Scientist: This site on the bacterial PTS transporter subunit EIIA mixes greasy side chains with charged residues and exposed loop backbone. How does an 89-residue helical minibinder satisfy them all?

The target: MKTEELREYFQESLCIFNLQARDKKSALEEMVDRISRECRLKDRDIILEMLLNRESLGSTAIGKGVAFPHGRTLAIQELTVLFARSADGVNFDSLDKKPTHLFFLIIAPPQDKENLYLQVLGCVVELIKNASKRRKLMEVTSFPELQAIFDS

The starting binder: MSDEEIRREIRRELDRIARILSRIYREEYERSLTNPDVEEFLLNVDDILASIIFAKFDVENNLEIAKYRFRRIKRSFRRALRRLRRLRQ

Predicted structure:
Amino acid sequence: MKTEELREYFQESLCIFNLQARDKKSALEEMVDRISRECRLKDRDIILEMLLNRESLGSTAIGKGVAFPHGRTLAIQELTVLFARSADGVNFDSLDKKPTHLFFLIIAPPQDKENLYLQVLGCVVELIKNASKRRKLMEVTSFPELQAIFDS
Amino acid sequence: MSDEEIRREIRRELDRIARILSRIYREEYERSLTNPDVEEFLLNVDDILASIIFAKFDVENNLEIAKYRFRRIKRSFRRALRRLRRLRQ
């Protein structure tokens, strides 16, 4: 999967450019509330519990200010991606002990023959390896800006 | 062993484990649709594959964290292979 193809998986309604939360649970609540509202999901708490359970096995904050909350649940019908940016930073239990500013939340149903969920995860991790693109993401405030980073 | 030699070794082993687990995922996928134990196993495979993606990032950015993730990945991989053998009996 090429980084230009990432734009197919992100939609404006599932982007939070000014995440308000300051800790892990609150950040996951804010992101899941956005997904539940925009996707009209009834099982908000199931998704939140799944993400918190996954985090308890080891933080998905991988350093350099980026985290990848992720998992599979029957509460979602299709691969769903949310982008969030926190200017002030979130305490997300990163192994490097620094705050997390960028979130790529990736959730999918268990029935995923092509394993698109891991393909998207891998593609975003490759994107953020580029320090210039990571810096641009830290300052993004609109969906067109986000999409332009995928194309660069 | 130099840091660069350690990085190369970790990258090589992570790639090997990922190839094996990706093959297992494909082989067991259809059975997972009707067998809850196989479904649970594939969720565990997914977790290990995600950890490999994170470890490959850390190899380039923080070798000590990469070593930590790699040790955990190896343990999880060995457990996964033992469970697969039982599920295929």
């Amino acid at each position: 999967m090429k980084t230009e193809e990432l734009r197919e998986y992100f939609q404006e309604s599932l982007c939070i450019f000014n995440l308000q939360a300051r800790d892990k649970k609150s950040a996951l609540e804010e992101m899941v509330d956005r997904i539940s509202r925009e996707c009209r999901l009834k099982d908000r708490d199931i998704i939140l519990e799944m993400l918190l359970n996954r985090e308890s096995l080891g933080s998905t904050a991988i350093g350099k200010g980026v985290a990848f909350p992720h998992g599979r649940t029957l509460a979602i019908q299709e691969l769903t991606v949310l982008f969030a940016r926190s200017a002030d930073g979130v305490n997300f239990d990163s192994l490097d002990k620094k705050p997390t500013h960028l979130f790529f939340l990736i959730i999918a149903p268990p029935q995923d023959k092509e394993n698109l969920y891991l393909q998207v995860l891998g593609c975003v991790v490759e994107l953020i390896k580029n320090a210039s693109k990571r810096r641009k993401l830290m300052e993004v405030t609109s969906f067109p800006e986000l999409q332009a980073i995928f194309d660069s | 062993m130099s840091d660069e030699e350690i990085r190369r070794e970790i990258r090589r082993e992570l790639d090997r484990i990922a190839r094996i687990l990706s093959r297992i995922y494909r082989e067991e996928y259809e059975r997972s649709l009707t067998n809850p134990d196989v479904e649970e196993f594939l969720l565990n495979v997914d977790d290990i594959l995600a950890s490999i993606i994170f470890a490959k990032f850390d190899v380039e950015n923080n070798l000590e964290i990469a070593k930590y993730r790699f040790r955990r990945i190896k343990r999880s991989f060995r457990r996964a292979l033992r469970r697969l053998r039982r599920l295929r009996q």

Colleague: We can compare each mutant with the template, meaning the best design so far. All structures and binding effects here are computed predictions, not laboratory measurements.

Scientist: The binder's L49, in helix 2, rests against target L118. What would you expect from L49->A?

Colleague: Expect stronger binding, probably. Alanine still reaches L118, and binder F54 gains contact with target V125, so the smaller side chain may let the helix settle closer. This becomes the template.

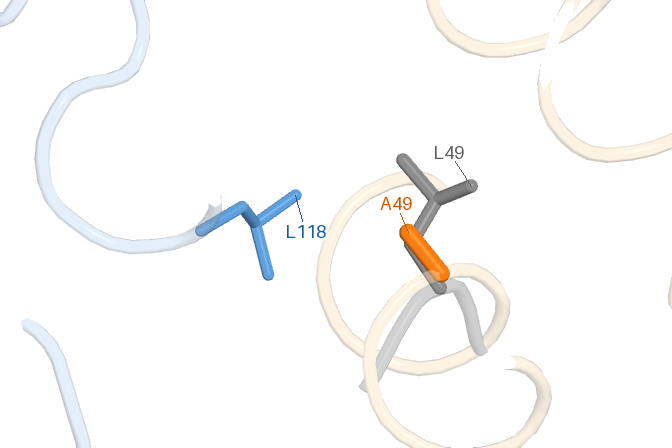
L49->A beside target L118, with the old side chain gray, the new one orange and the target blue. The close-ups each come from a single predicted structure, whose polar contacts are dashed; the discussion ignores those that don't recur across predictions.

Scientist: In helix 1, binder Y25 hydrogen-bonds to the target's D112 backbone and touches its N115. Binder D58 grazes target I62, and binder I65 meets target L95. Evaluate Y25->S + D58->W + I65->F.

Colleague: Predicted affinity drops sharply. Both new aromatics find contacts, but serine has none that last, and binder Y29 and E30 lose their bonds to target D112 and K113. Helix 1 probably loosens, though no edit is isolated.

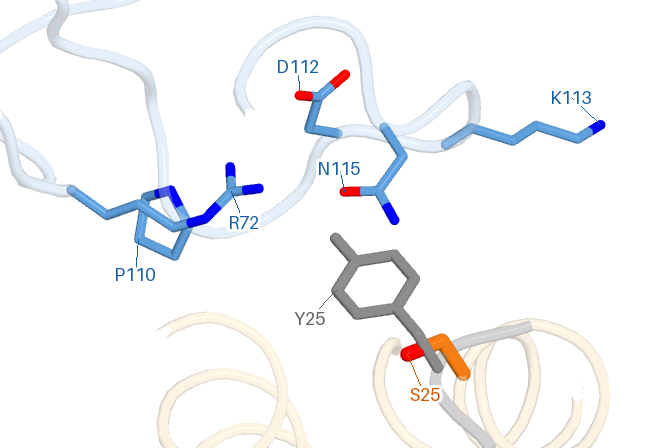
Y25->S near target D112, K113 and N115.

Scientist: Binder R75, in helix 3, has no stable target contact. Does binding get worse or better with R75->E?

Colleague: Most likely neither, by prediction. Glutamate finds no partner either, which may explain why reversing the charge is tolerated. The template stays.

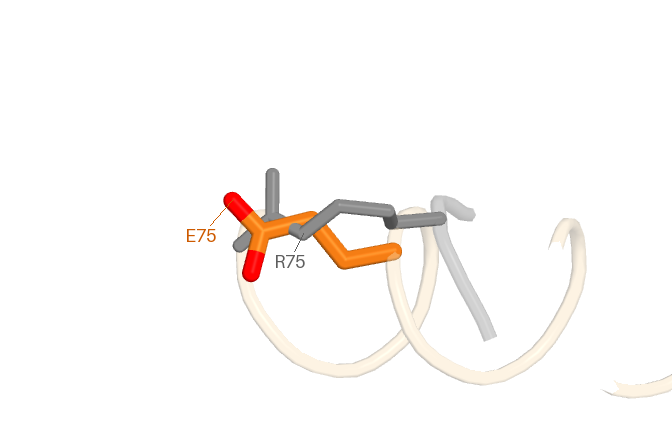
R75->E, with no target residue close enough to draw.

Scientist: Binder D46, in helix 2, forms a salt bridge with the target's R72, hydrogen-bonds to its N115 and touches its Y117. Does D46->E make the binder stickier?

Colleague: No, far less sticky in the model. Glutamate keeps both polar links but trades Y117 for target L118, while binder F54 loses target V125. The charge is unchanged, so the extra methylene presumably spoils the fit.

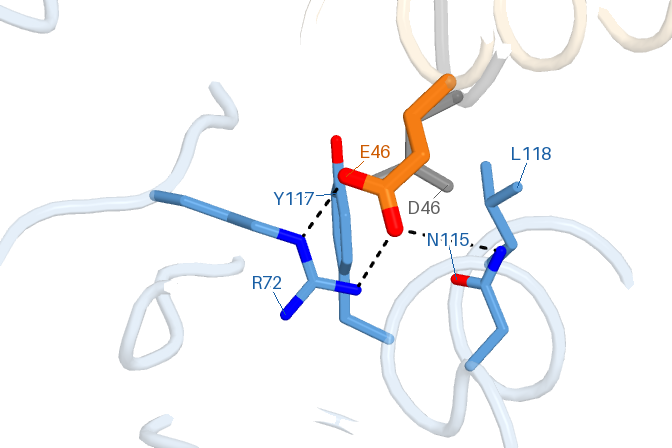
D46->E among target R72, N115, Y117 and L118.

Scientist: Binder Y29 lies against target D112 and K113, bonding to the D112 backbone. What would you expect from Y29->E?

Colleague: Expect much weaker binding. Glutamate only brushes K113, and binder Y25 and E30 lose their hold on that loop. Losing the ring and placing an acid near D112 could both contribute.

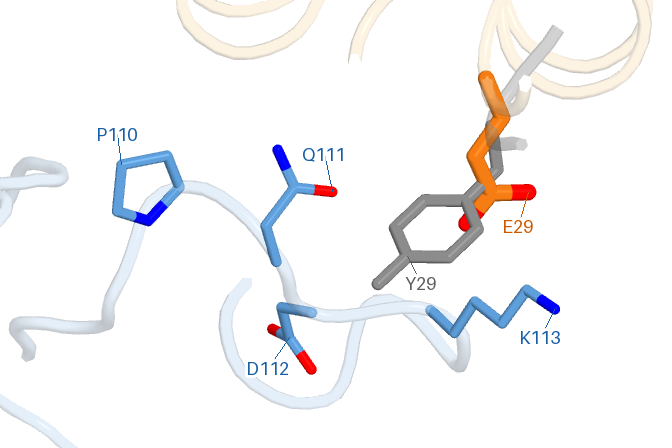
Y29->E beside target P110, Q111, D112 and K113.

Scientist: Return to binder Y25, which holds target D112 and N115. Evaluate Y25->T alone.

Colleague: Computed affinity falls steeply. Threonine makes no lasting contact, and binder Y29 and E30 again lose their bonds to the loop. A hydroxyl apparently needs tyrosine's reach to be useful here.

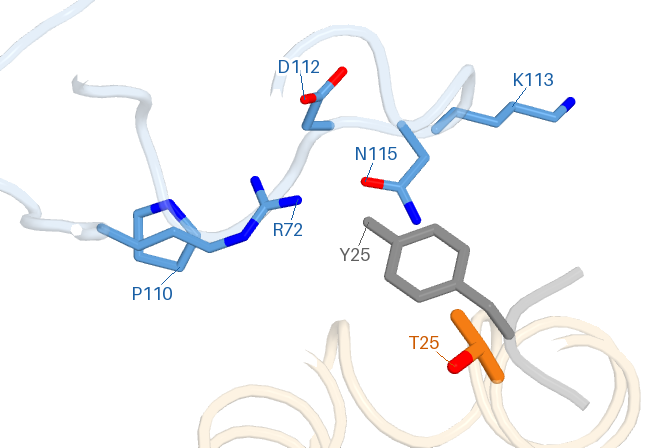
Y25->T near target D112, K113 and N115.

Scientist: Binder R69, in helix 3, just grazes target I62 and L95. Is binding worse or better with R69->P?

Colleague: Worse, the prediction says. Proline makes no stable contact, and binder I65 loses L95. Lacking a backbone amide hydrogen, proline may distort the helix.

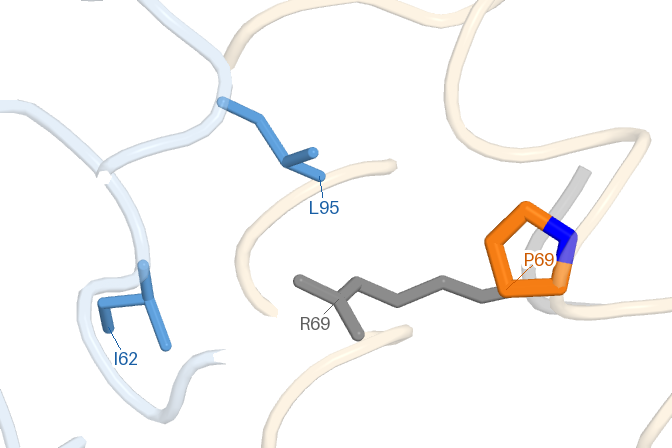
R69->P near target I62 and L95.

Scientist: Binder N61, in helix 2, leans on target K64. Does N61->H make it stickier?

Colleague: No, about equally sticky as modelled. Histidine adds target K129, and binder D47 pairs with target R54, but these extra contacts bring no evident gain. The template keeps asparagine.

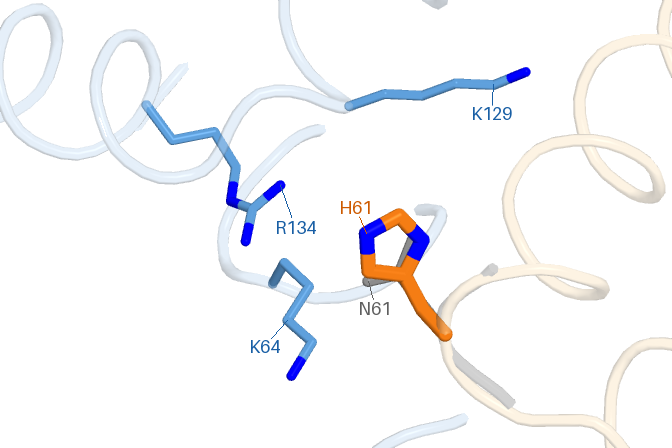
N61->H near target K64, K129 and R134.

Scientist: Binder F57, in helix 2, nestles among target I62, K64, V125, I128 and K129. What would you expect from F57->E?

Colleague: Expect far weaker binding. Glutamate retains only K129. A carboxylate probably suits this largely greasy pocket poorly, and new polar links elsewhere don't compensate.

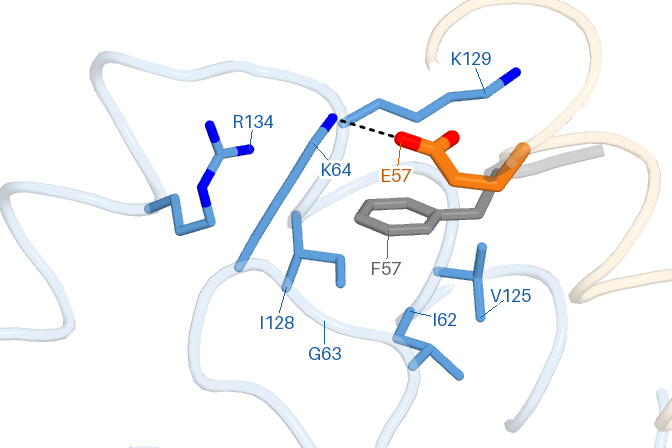
F57->E among target I62, V125, I128 and K129.

Scientist: Binder Y25 holds the target's D112 loop, binder A49 meets target L118, and binder F54 covers target I62, F68, H70, L121 and V125. Evaluate Y25->L + A49->M + F54->M.

Colleague: Predicted affinity decreases greatly, and the binder shifts position. Its M49 keeps L118, but its M54 loses F68, L121 and V125, and its L25 merely skims target N115. Losing either aromatic ring could matter, but the effects can't be separated.

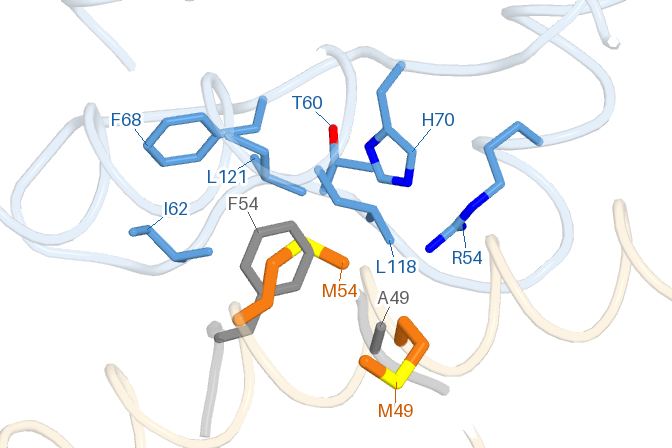
F54->M + A49->M against target I62, F68, H70, L118 and L121.

Scientist: The binder's L42 and D47 in helix 2, and its own R72 in helix 3, lack stable target contacts in the template. Does L42->R + D47->N + R72->K make it stickier?

Colleague: Yes, predicted to be stickier. Binder R42 hydrogen-bonds to the target's P110 backbone, while N47 and K72 on the binder lightly touch target L57. Binder Y25 gains a bond to target R72, and binder I53 reaches target L118. These gains may outweigh R42's closeness to the positive target R72 and the lost links from binder E30 and D46 to target K113 and N115. No edit earns sole credit, and all three join the template.

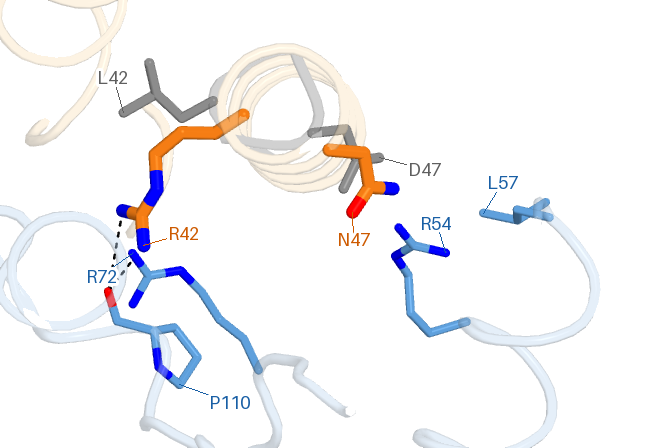
L42->R + D47->N near target R54, L57, R72 and P110.

Scientist: Binder F57 still fills the pocket between target I62 and I128. What would you expect from F57->M?

Colleague: Expect weaker binding, likely. Methionine keeps most partners but loses target K64, and binder F54 loses target T60. A flexible greasy chain seems only a partial substitute for the broad ring.

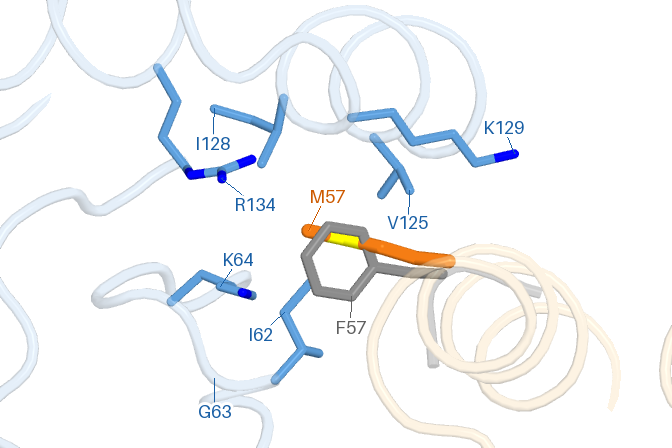
F57->M among target I62, K64, V125, I128 and K129.

Scientist: Binder A49 touches target L118, binder I53 spans target L118, L121, G122 and V125, and binder R69 skims target A61, I62 and L95. Evaluate A49->M + I53->L + R69->W.

Colleague: Modelled affinity decreases sharply. Methionine keeps L118 and tryptophan meets target G58 and L95, but leucine loses V125 and binder Y29 loses its backbone bonds. Crowding around L118 is plausible, though unproven with three edits together.

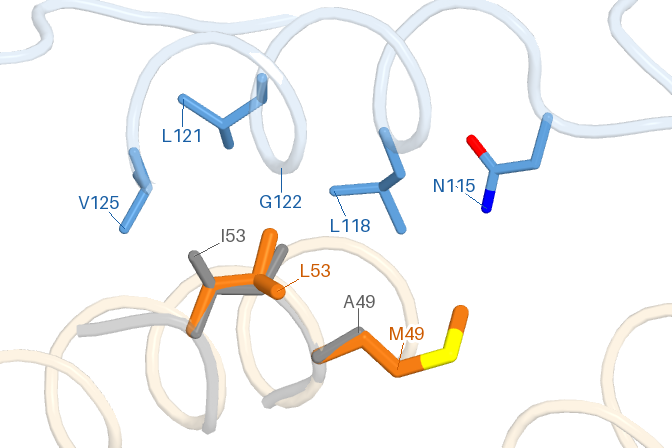
I53->L + A49->M against target L118, L121, G122 and V125.

Scientist: In helix 2, binder E39 brushes target P110, binder D46 pairs with target R72, and binder S51 has no regular partner. Is binding worse or better with E39->M + D46->T + S51->A?

Colleague: Much worse, by prediction. Methionine settles on P110 and alanine stays unengaged. Threonine touches target Y117 and L118 without the salt bridge, and binder Y29 loses its backbone bonds. Given the earlier glutamate mutant, I suspect the loss of aspartate, though the other edits may contribute.

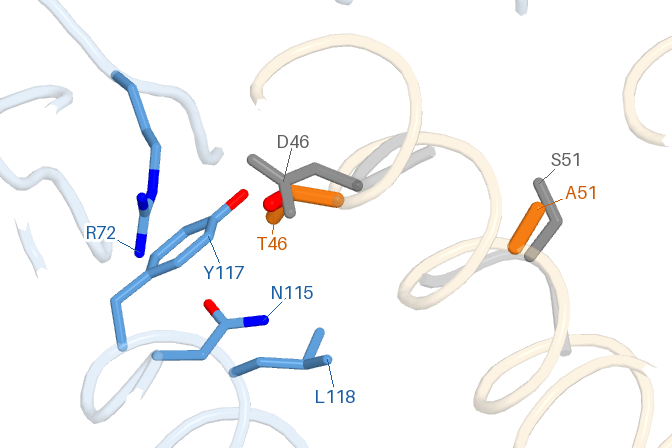
D46->T + S51->A near target R72, N115, Y117 and L118.

Scientist: Binder S22, in helix 1, makes no consistent target contact. Does S22->T make it stickier?

Colleague: No, about equally sticky in the prediction. Threonine also stays unengaged. Binder I53 loses target L118, apparently at little cost, and the template is unchanged.

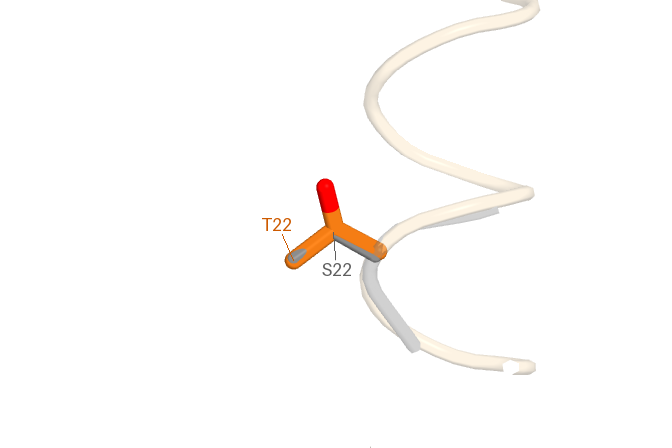
S22->T, with no target residue near enough to show.

Scientist: Which design comes out best?

Colleague: The one carrying L49->A + L42->R + D47->N + R72->K. It is predicted to bind far better than the start, with a confidently modelled interface.

Its sequence: MSDEEIRREIRRELDRIARILSRIYREEYERSLTNPDVEEFRLNVDNIAASIIFAKFDVENNLEIAKYRFRKIKRSFRRALRRLRRLRQ

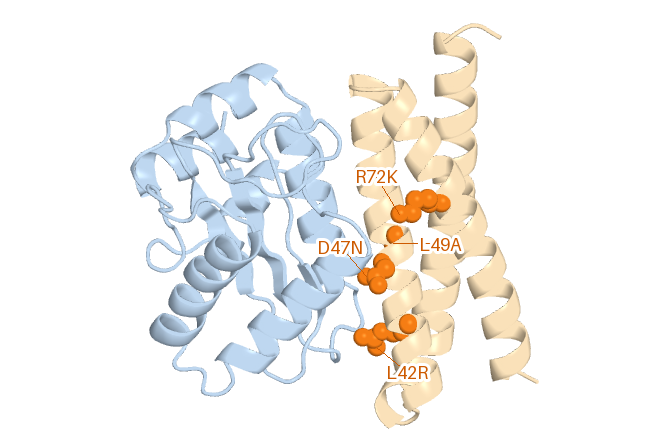
The final complex, with the target pale blue, the binder pale orange and the side chains that differ from the start as orange spheres.

Scientist: So what does this target want from a binder?

Colleague: The predictions favor a hydrophobic face on helix 2, with binder I53, F54 and F57 covering the patch around target I62, L121 and V125, and a small alanine at binder position 49. They favor aspartate at binder position 46 to pair with target R72, and tyrosines at 25 and 29 to reach the backbone of the target's D112 loop. Binder R42, N47 and K72 are supported only as a set. Avoid shortening those tyrosines, lengthening the aspartate, replacing the F57 ring, especially with an acid, or putting proline within helix 3.